Interviewer: What is the target, and where does the binder sit?

Designer: It is a t-SNARE coiled-coil homology domain-containing protein from bony vertebrates, possibly just one domain of it. The site is a long, largely hydrophobic helical surface with scattered polar and charged residues.

Interviewer: The target sequence is: SMSSELQQLMQASIPCARGALKDNYNNLLKVADYCESNYGQAQDKRKALEETMGFATQSLASVAYQISNLASDILKMLDLQAAEIRQVEANVRSITQVSKKELHSGR

The starting minibinder, 79 residues long, is: MSKKTKKLDKLLKEAVEILFKIAEAAESGDSKKIKELAKEFEKLIDEIEEIAEEVFGDEEDLELIIDNLKAAAKVVKLL

What kind of evidence do we have?

Designer: Every structure and outcome reflects a computational prediction of the interface, not a laboratory measurement. Each round alters the best design so far, the incumbent, and is judged against it.

Interviewer: Do the binder swaps L12->F and V76->K undermine what the incumbent does well?

Designer: Yes, severely, in the prediction. F12 settles against target A71, which leucine only grazes, but K76 loses valine's contact with target L60, and the binder shifts. A charge beside that leucine may be costly, though the two swaps cannot be separated.

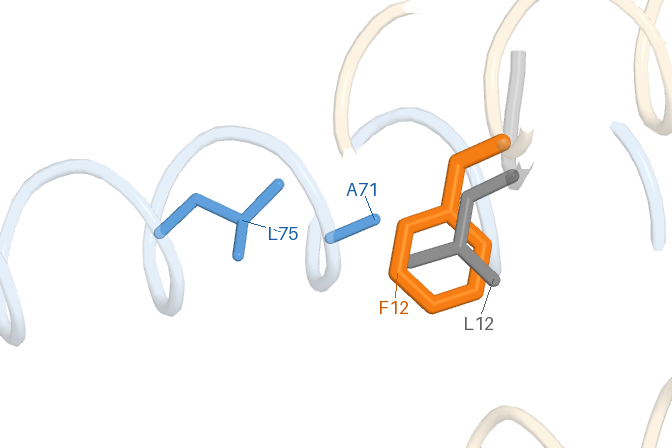
L12->F near target A71 and L75, with the old side chain gray, the new one orange and target residues blue. Dashes in these pictures mark polar contacts in a single prediction; the discussion ignores those that don't recur across predictions.

Interviewer: How do A72->F and L79->A affect affinity?

Designer: Predicted affinity falls sharply. A72 skims target L28, L60 and V63, whereas F72 presses on L60. Position 79 moves toward target M53, and contacts elsewhere with target R18, T57 and I67 are lost. The ring may wedge the helices apart, but either swap could contribute.

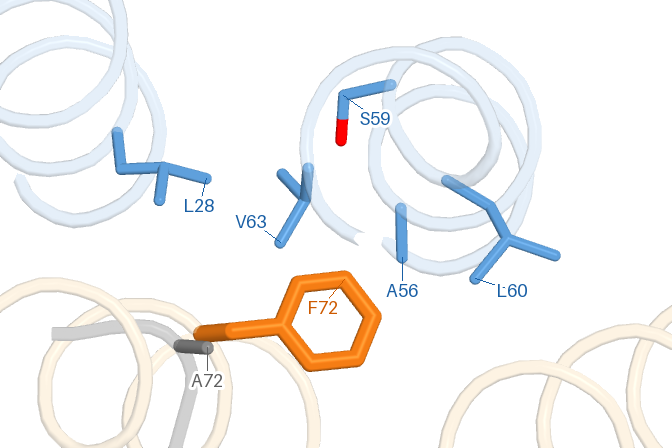
A72->F among target L28, L60 and V63.

Interviewer: Do F20->L and F56->Y tighten or loosen the modelled complex?

Designer: Neither appreciably. Position 20 still meets target A61 and A64, and position 56 still meets target L78, so the replacements seem to offer comparable nonpolar surface. Neither is kept.

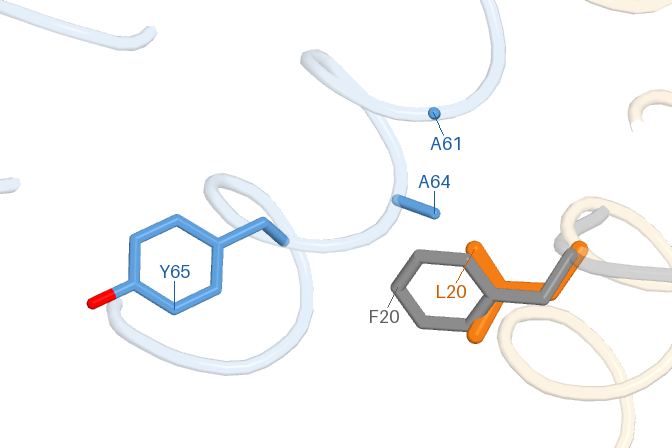
F20->L beside target A61, A64 and Y65.

Interviewer: Where does I65->E land relative to the incumbent?

Designer: Far below it in the prediction. Isoleucine rests against target L70 and A71. Glutamate ends up among target L21, I67 and L70, the binder shifts, and its D61 loses contact with target R18, L70 and I74. Burying a carboxylate among hydrocarbons is the likely cost.

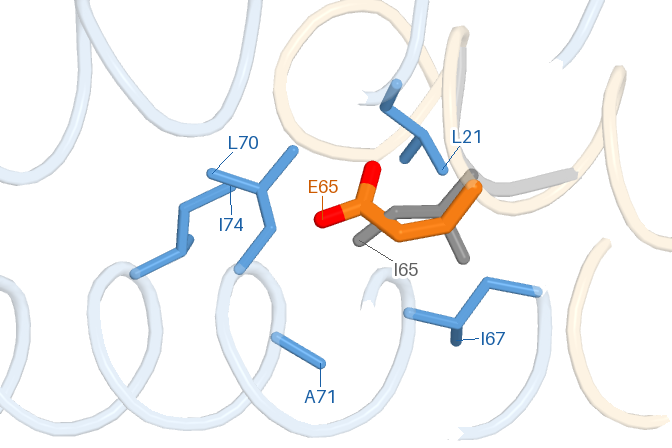
I65->E among target L21, I67, L70 and A71.

Interviewer: Is D9->M worse at binding than the incumbent?

Designer: Yes, it is predicted to be much worse. D9 lies against target L75, and with methionine the binder cannot be placed reliably. Methionine would ordinarily suit a leucine neighbour, so the contact does not explain this.

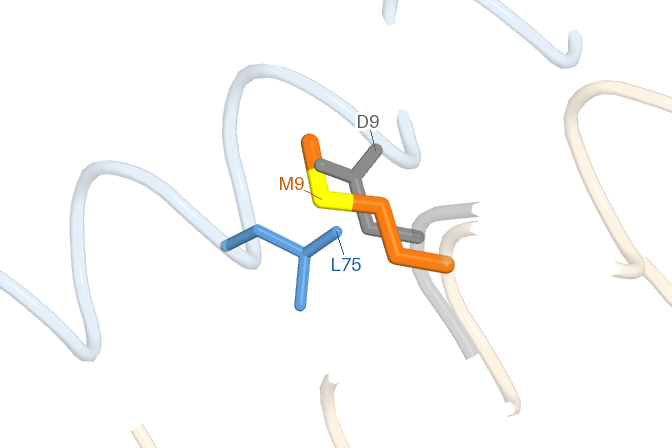
D9->M beside target L75.

Interviewer: Does A23->I make a stronger or weaker binder?

Designer: Neither, by prediction, so alanine stays. Isoleucine turns a faint touch on target T57 into contact with T57, L60 and A61. However, binder V16 loses target I67 and binder E27 loses T57, which may cancel the gain.

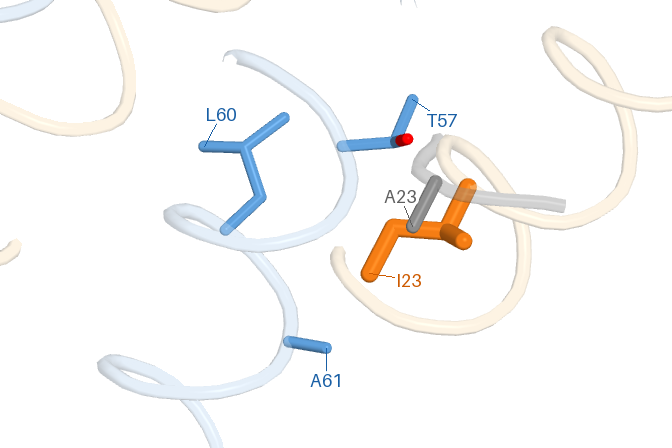
A23->I facing target T57, L60 and A61.

Interviewer: Do V16->F and E27->G undermine the incumbent?

Designer: Yes, predicted binding weakens. F16 keeps valine's contacts with target I67 and S68 but loses A64. G27 trades packing against target T57 for a backbone hydrogen bond. An oversized ring or glycine's tendency to loosen helices could be responsible.

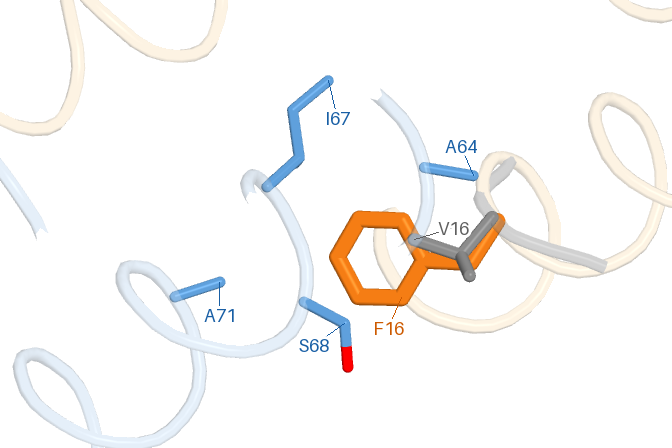
V16->F near target A64, I67 and S68.

Interviewer: What do M1->E and N68->W do to affinity?

Designer: Computed affinity drops steeply, and no dependable bound arrangement emerges. In the incumbent, M1 hydrogen-bonds through its backbone to target D79, while N68 bonds to the target backbone at L21 and Y25. Tryptophan probably cannot copy that compact amide's geometry, though its effect is not isolated.

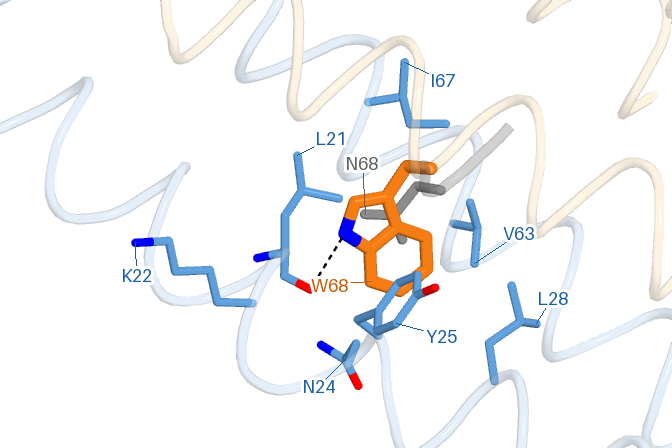
N68->W among target L21, Y25, V63 and I67.

Interviewer: Does L64->Y tighten or loosen the modelled complex?

Designer: It loosens it greatly. Leucine spans target R18, L21 and K22, while tyrosine retains only R18, and binder D61 loses target L70. A flat ring seems a poor fit among these aliphatic side chains.

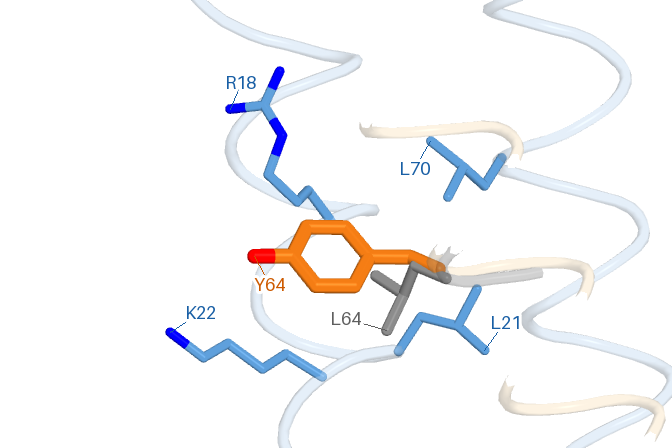
L64->Y beside target R18, L21 and K22.

Interviewer: Where does N68->F land?

Designer: Far below the incumbent in predicted binding. Phenylalanine touches target L21, K22, Y25 and I67, but gives up V63 and the hydrogen bonds to the target backbone. Hydrophobic contact apparently cannot replace those bonds.

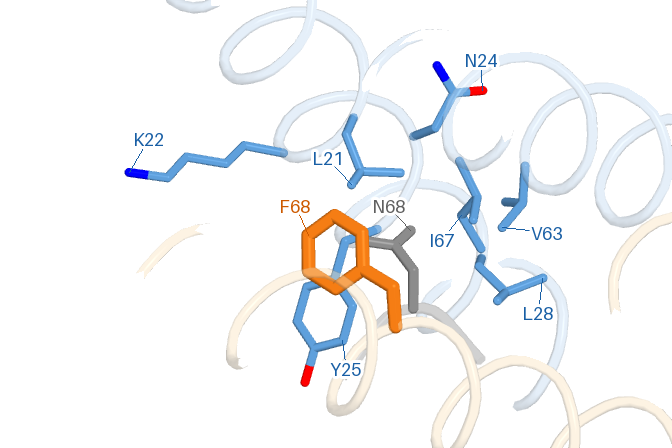
N68->F near target L21, K22, Y25 and I67.

Interviewer: Is L79->I worse at binding than the incumbent?

Designer: No, it is predicted to be better, and it becomes the incumbent. The binder's terminal leucine only brushes target A56 and L60, whereas isoleucine rests against target M53. Branching nearer the backbone may seat it better on this nonpolar patch.

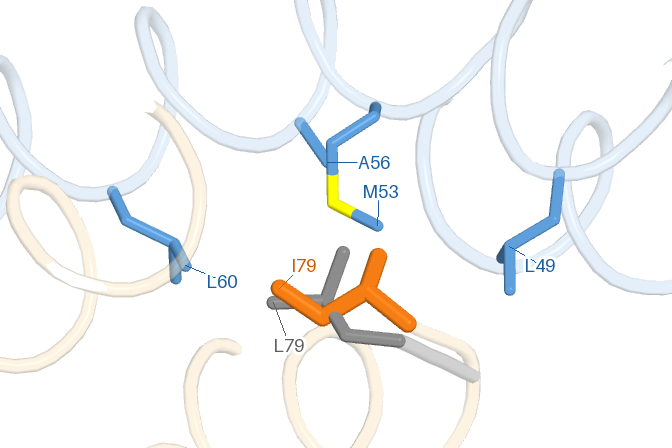
L79->I near target M53, A56 and L60.

Interviewer: With I79 in place, is L64->K stronger or weaker?

Designer: Much weaker in the prediction. Leucine's fit against target R18, L21 and K22 gives way to an uncertain binder placement. Lysine plausibly sacrifices hydrophobic packing and is repelled by R18 and K22.

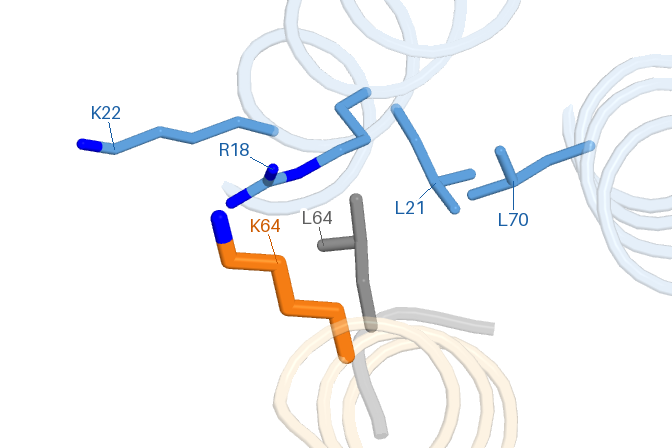
L64->K beside target R18, L21 and K22.

Interviewer: Does I79->Y undermine what the incumbent does well?

Designer: Yes, expected binding declines. Tyrosine keeps target M53, adds A56, T57 and L60, and hydrogen-bonds to T57. Yet binder N68 loses its bond to the backbone of target L21. Accommodating the ring may disturb a more valuable interaction further along the helix.

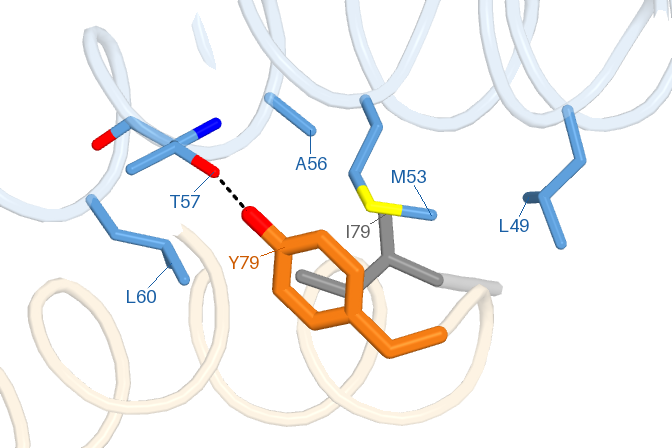
I79->Y near target M53, A56, T57 and L60.

Interviewer: What is the effect of L69->F on affinity?

Designer: Nothing discernible in the prediction, so leucine remains. Both side chains lean on target I67, and the ring finds no additional partner.

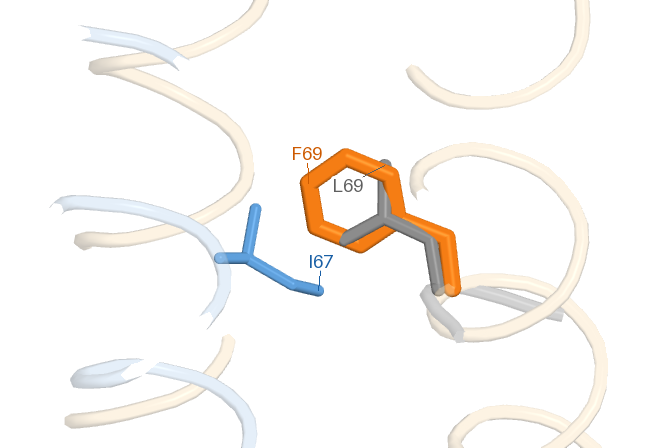
L69->F beside target I67.

Interviewer: Does N68->F tighten or loosen the modelled complex now that I79 is present?

Designer: It loosens it markedly again. The ring meets target L21, K22, Y25 and I67 without asparagine's hydrogen bonds. The same result in both backgrounds supports the inference that this position needs its amide.

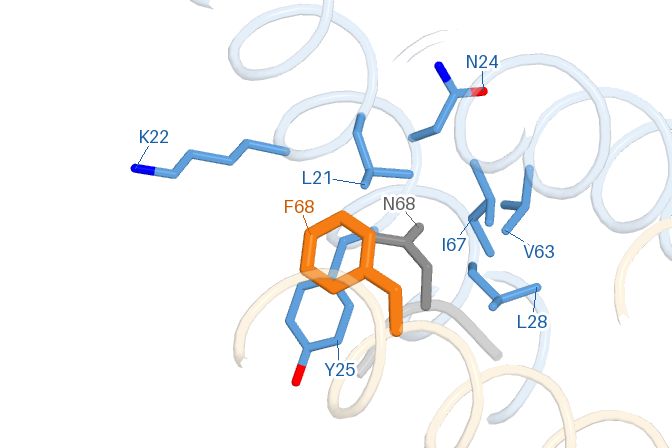
N68->F among target L21, K22, Y25 and I67.

Interviewer: Where does D67->V with A72->D land?

Designer: Far below the incumbent, as computed. V67 preserves the contact with target Y25. D72 pushes against target L60 and V63, which alanine hardly reaches, while binder N68 loses its bonds to the target backbone and binder D61 loses packing with target R18. A buried charge at 72 is a plausible cause, although it is not tested alone.

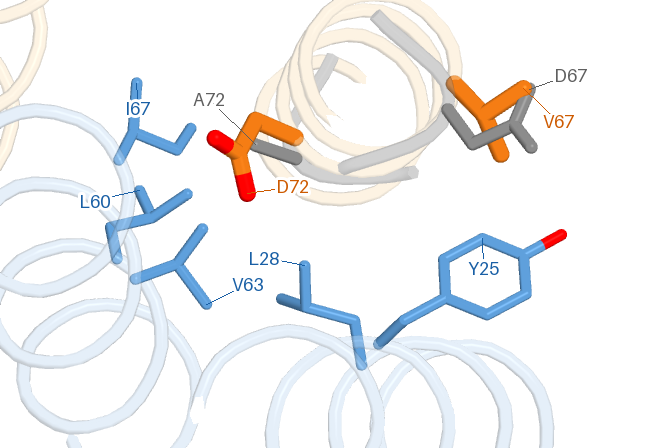
A72->D and D67->V near target Y25, L60 and V63.

Interviewer: Is E27->A with I65->Q worse at binding?

Designer: Yes, far worse in the model. A27 gains a backbone hydrogen bond to target T57, but Q65 keeps only target A71, losing L70. Contacts elsewhere with target L60, Y65 and D79 also go. Alongside I65->E, this suggests that 65 needs a hydrophobic side chain, though A27 may contribute.

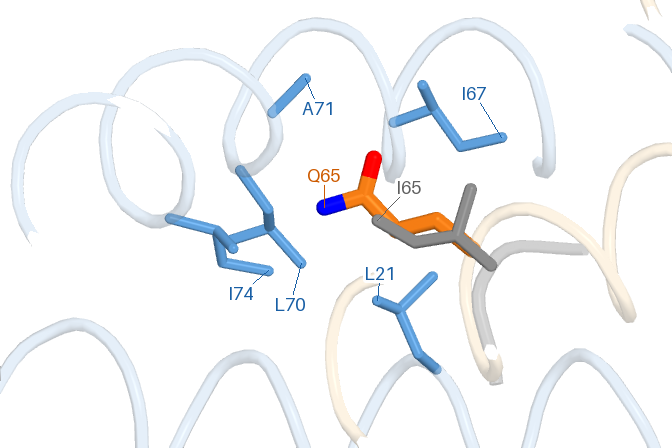
I65->Q near target L70 and A71.

Interviewer: Do E27->K and V75->I make a stronger or weaker binder?

Designer: Stronger, by prediction, and both join the incumbent. Where glutamate only grazes target T57, K27 lies against it and forms a backbone hydrogen bond. I75 keeps valine's contacts with target V31, A32, A56 and L60 and also reaches L28. Its extra carbon may fill that hollow better, but neither swap can take sole credit.

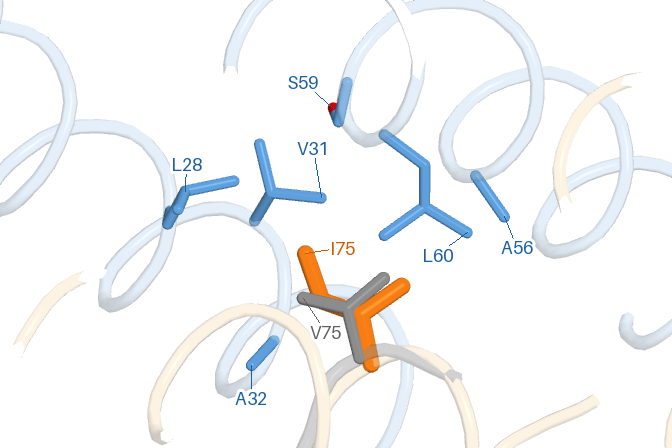
V75->I among target L28, V31, A32, A56 and L60.

Interviewer: Does F20->Y undermine that incumbent?

Designer: No, it keeps pace in the prediction, and phenylalanine stays. Tyrosine retains target A61 and A64 while losing Y65. As with leucine here, covering those alanines seems sufficient.

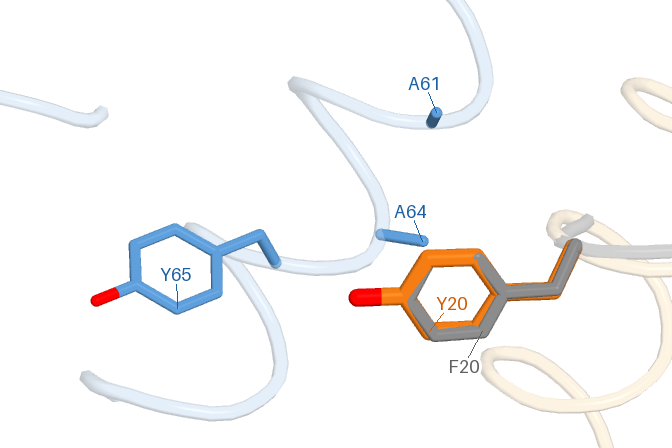
F20->Y beside target A61, A64 and Y65.

Interviewer: Which design is best overall?

Designer: The one carrying E27->K, V75->I and L79->I. It is predicted to bind better than the start, with a confidently modelled interface.

Its sequence is: MSKKTKKLDKLLKEAVEILFKIAEAAKSGDSKKIKELAKEFEKLIDEIEEIAEEVFGDEEDLELIIDNLKAAAKIVKLI

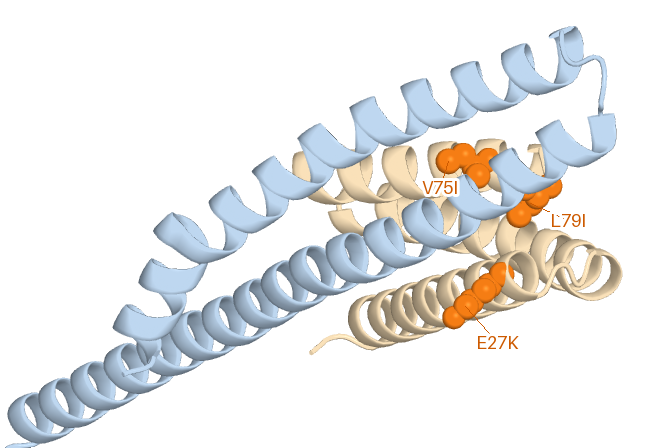
The final complex, with the target pale blue, the binder pale orange and side chains that differ from the start as orange spheres.

Interviewer: What does this target want from a binder?

Designer: The predictions favor a third helix that lays medium-sized aliphatic side chains along the site. That means binder L64 against target R18, L21 and K22, binder I65 against target L70 and A71, and binder I75 between target L28 and L60. Just beyond the helix, isoleucine at 79 suits the patch around target M53 better than leucine or tyrosine.

They also favor precisely placed polar groups, above all binder N68 bonding to the target backbone. The best design keeps D61 in a salt bridge with target R18, retains D9, and sets K27 against target T57. Binder positions 20, 23, 56 and 69 tolerate the largely hydrophobic alternatives tried.

They argue against aromatic rings at binder 64 and 68, lysine at 64 and polar groups at 65. Less certainly, since the evidence comes from paired swaps, they favor keeping 72 small and retaining valine at 16 and 76. Extra local contact appears to help little when it disturbs the rest of the interface.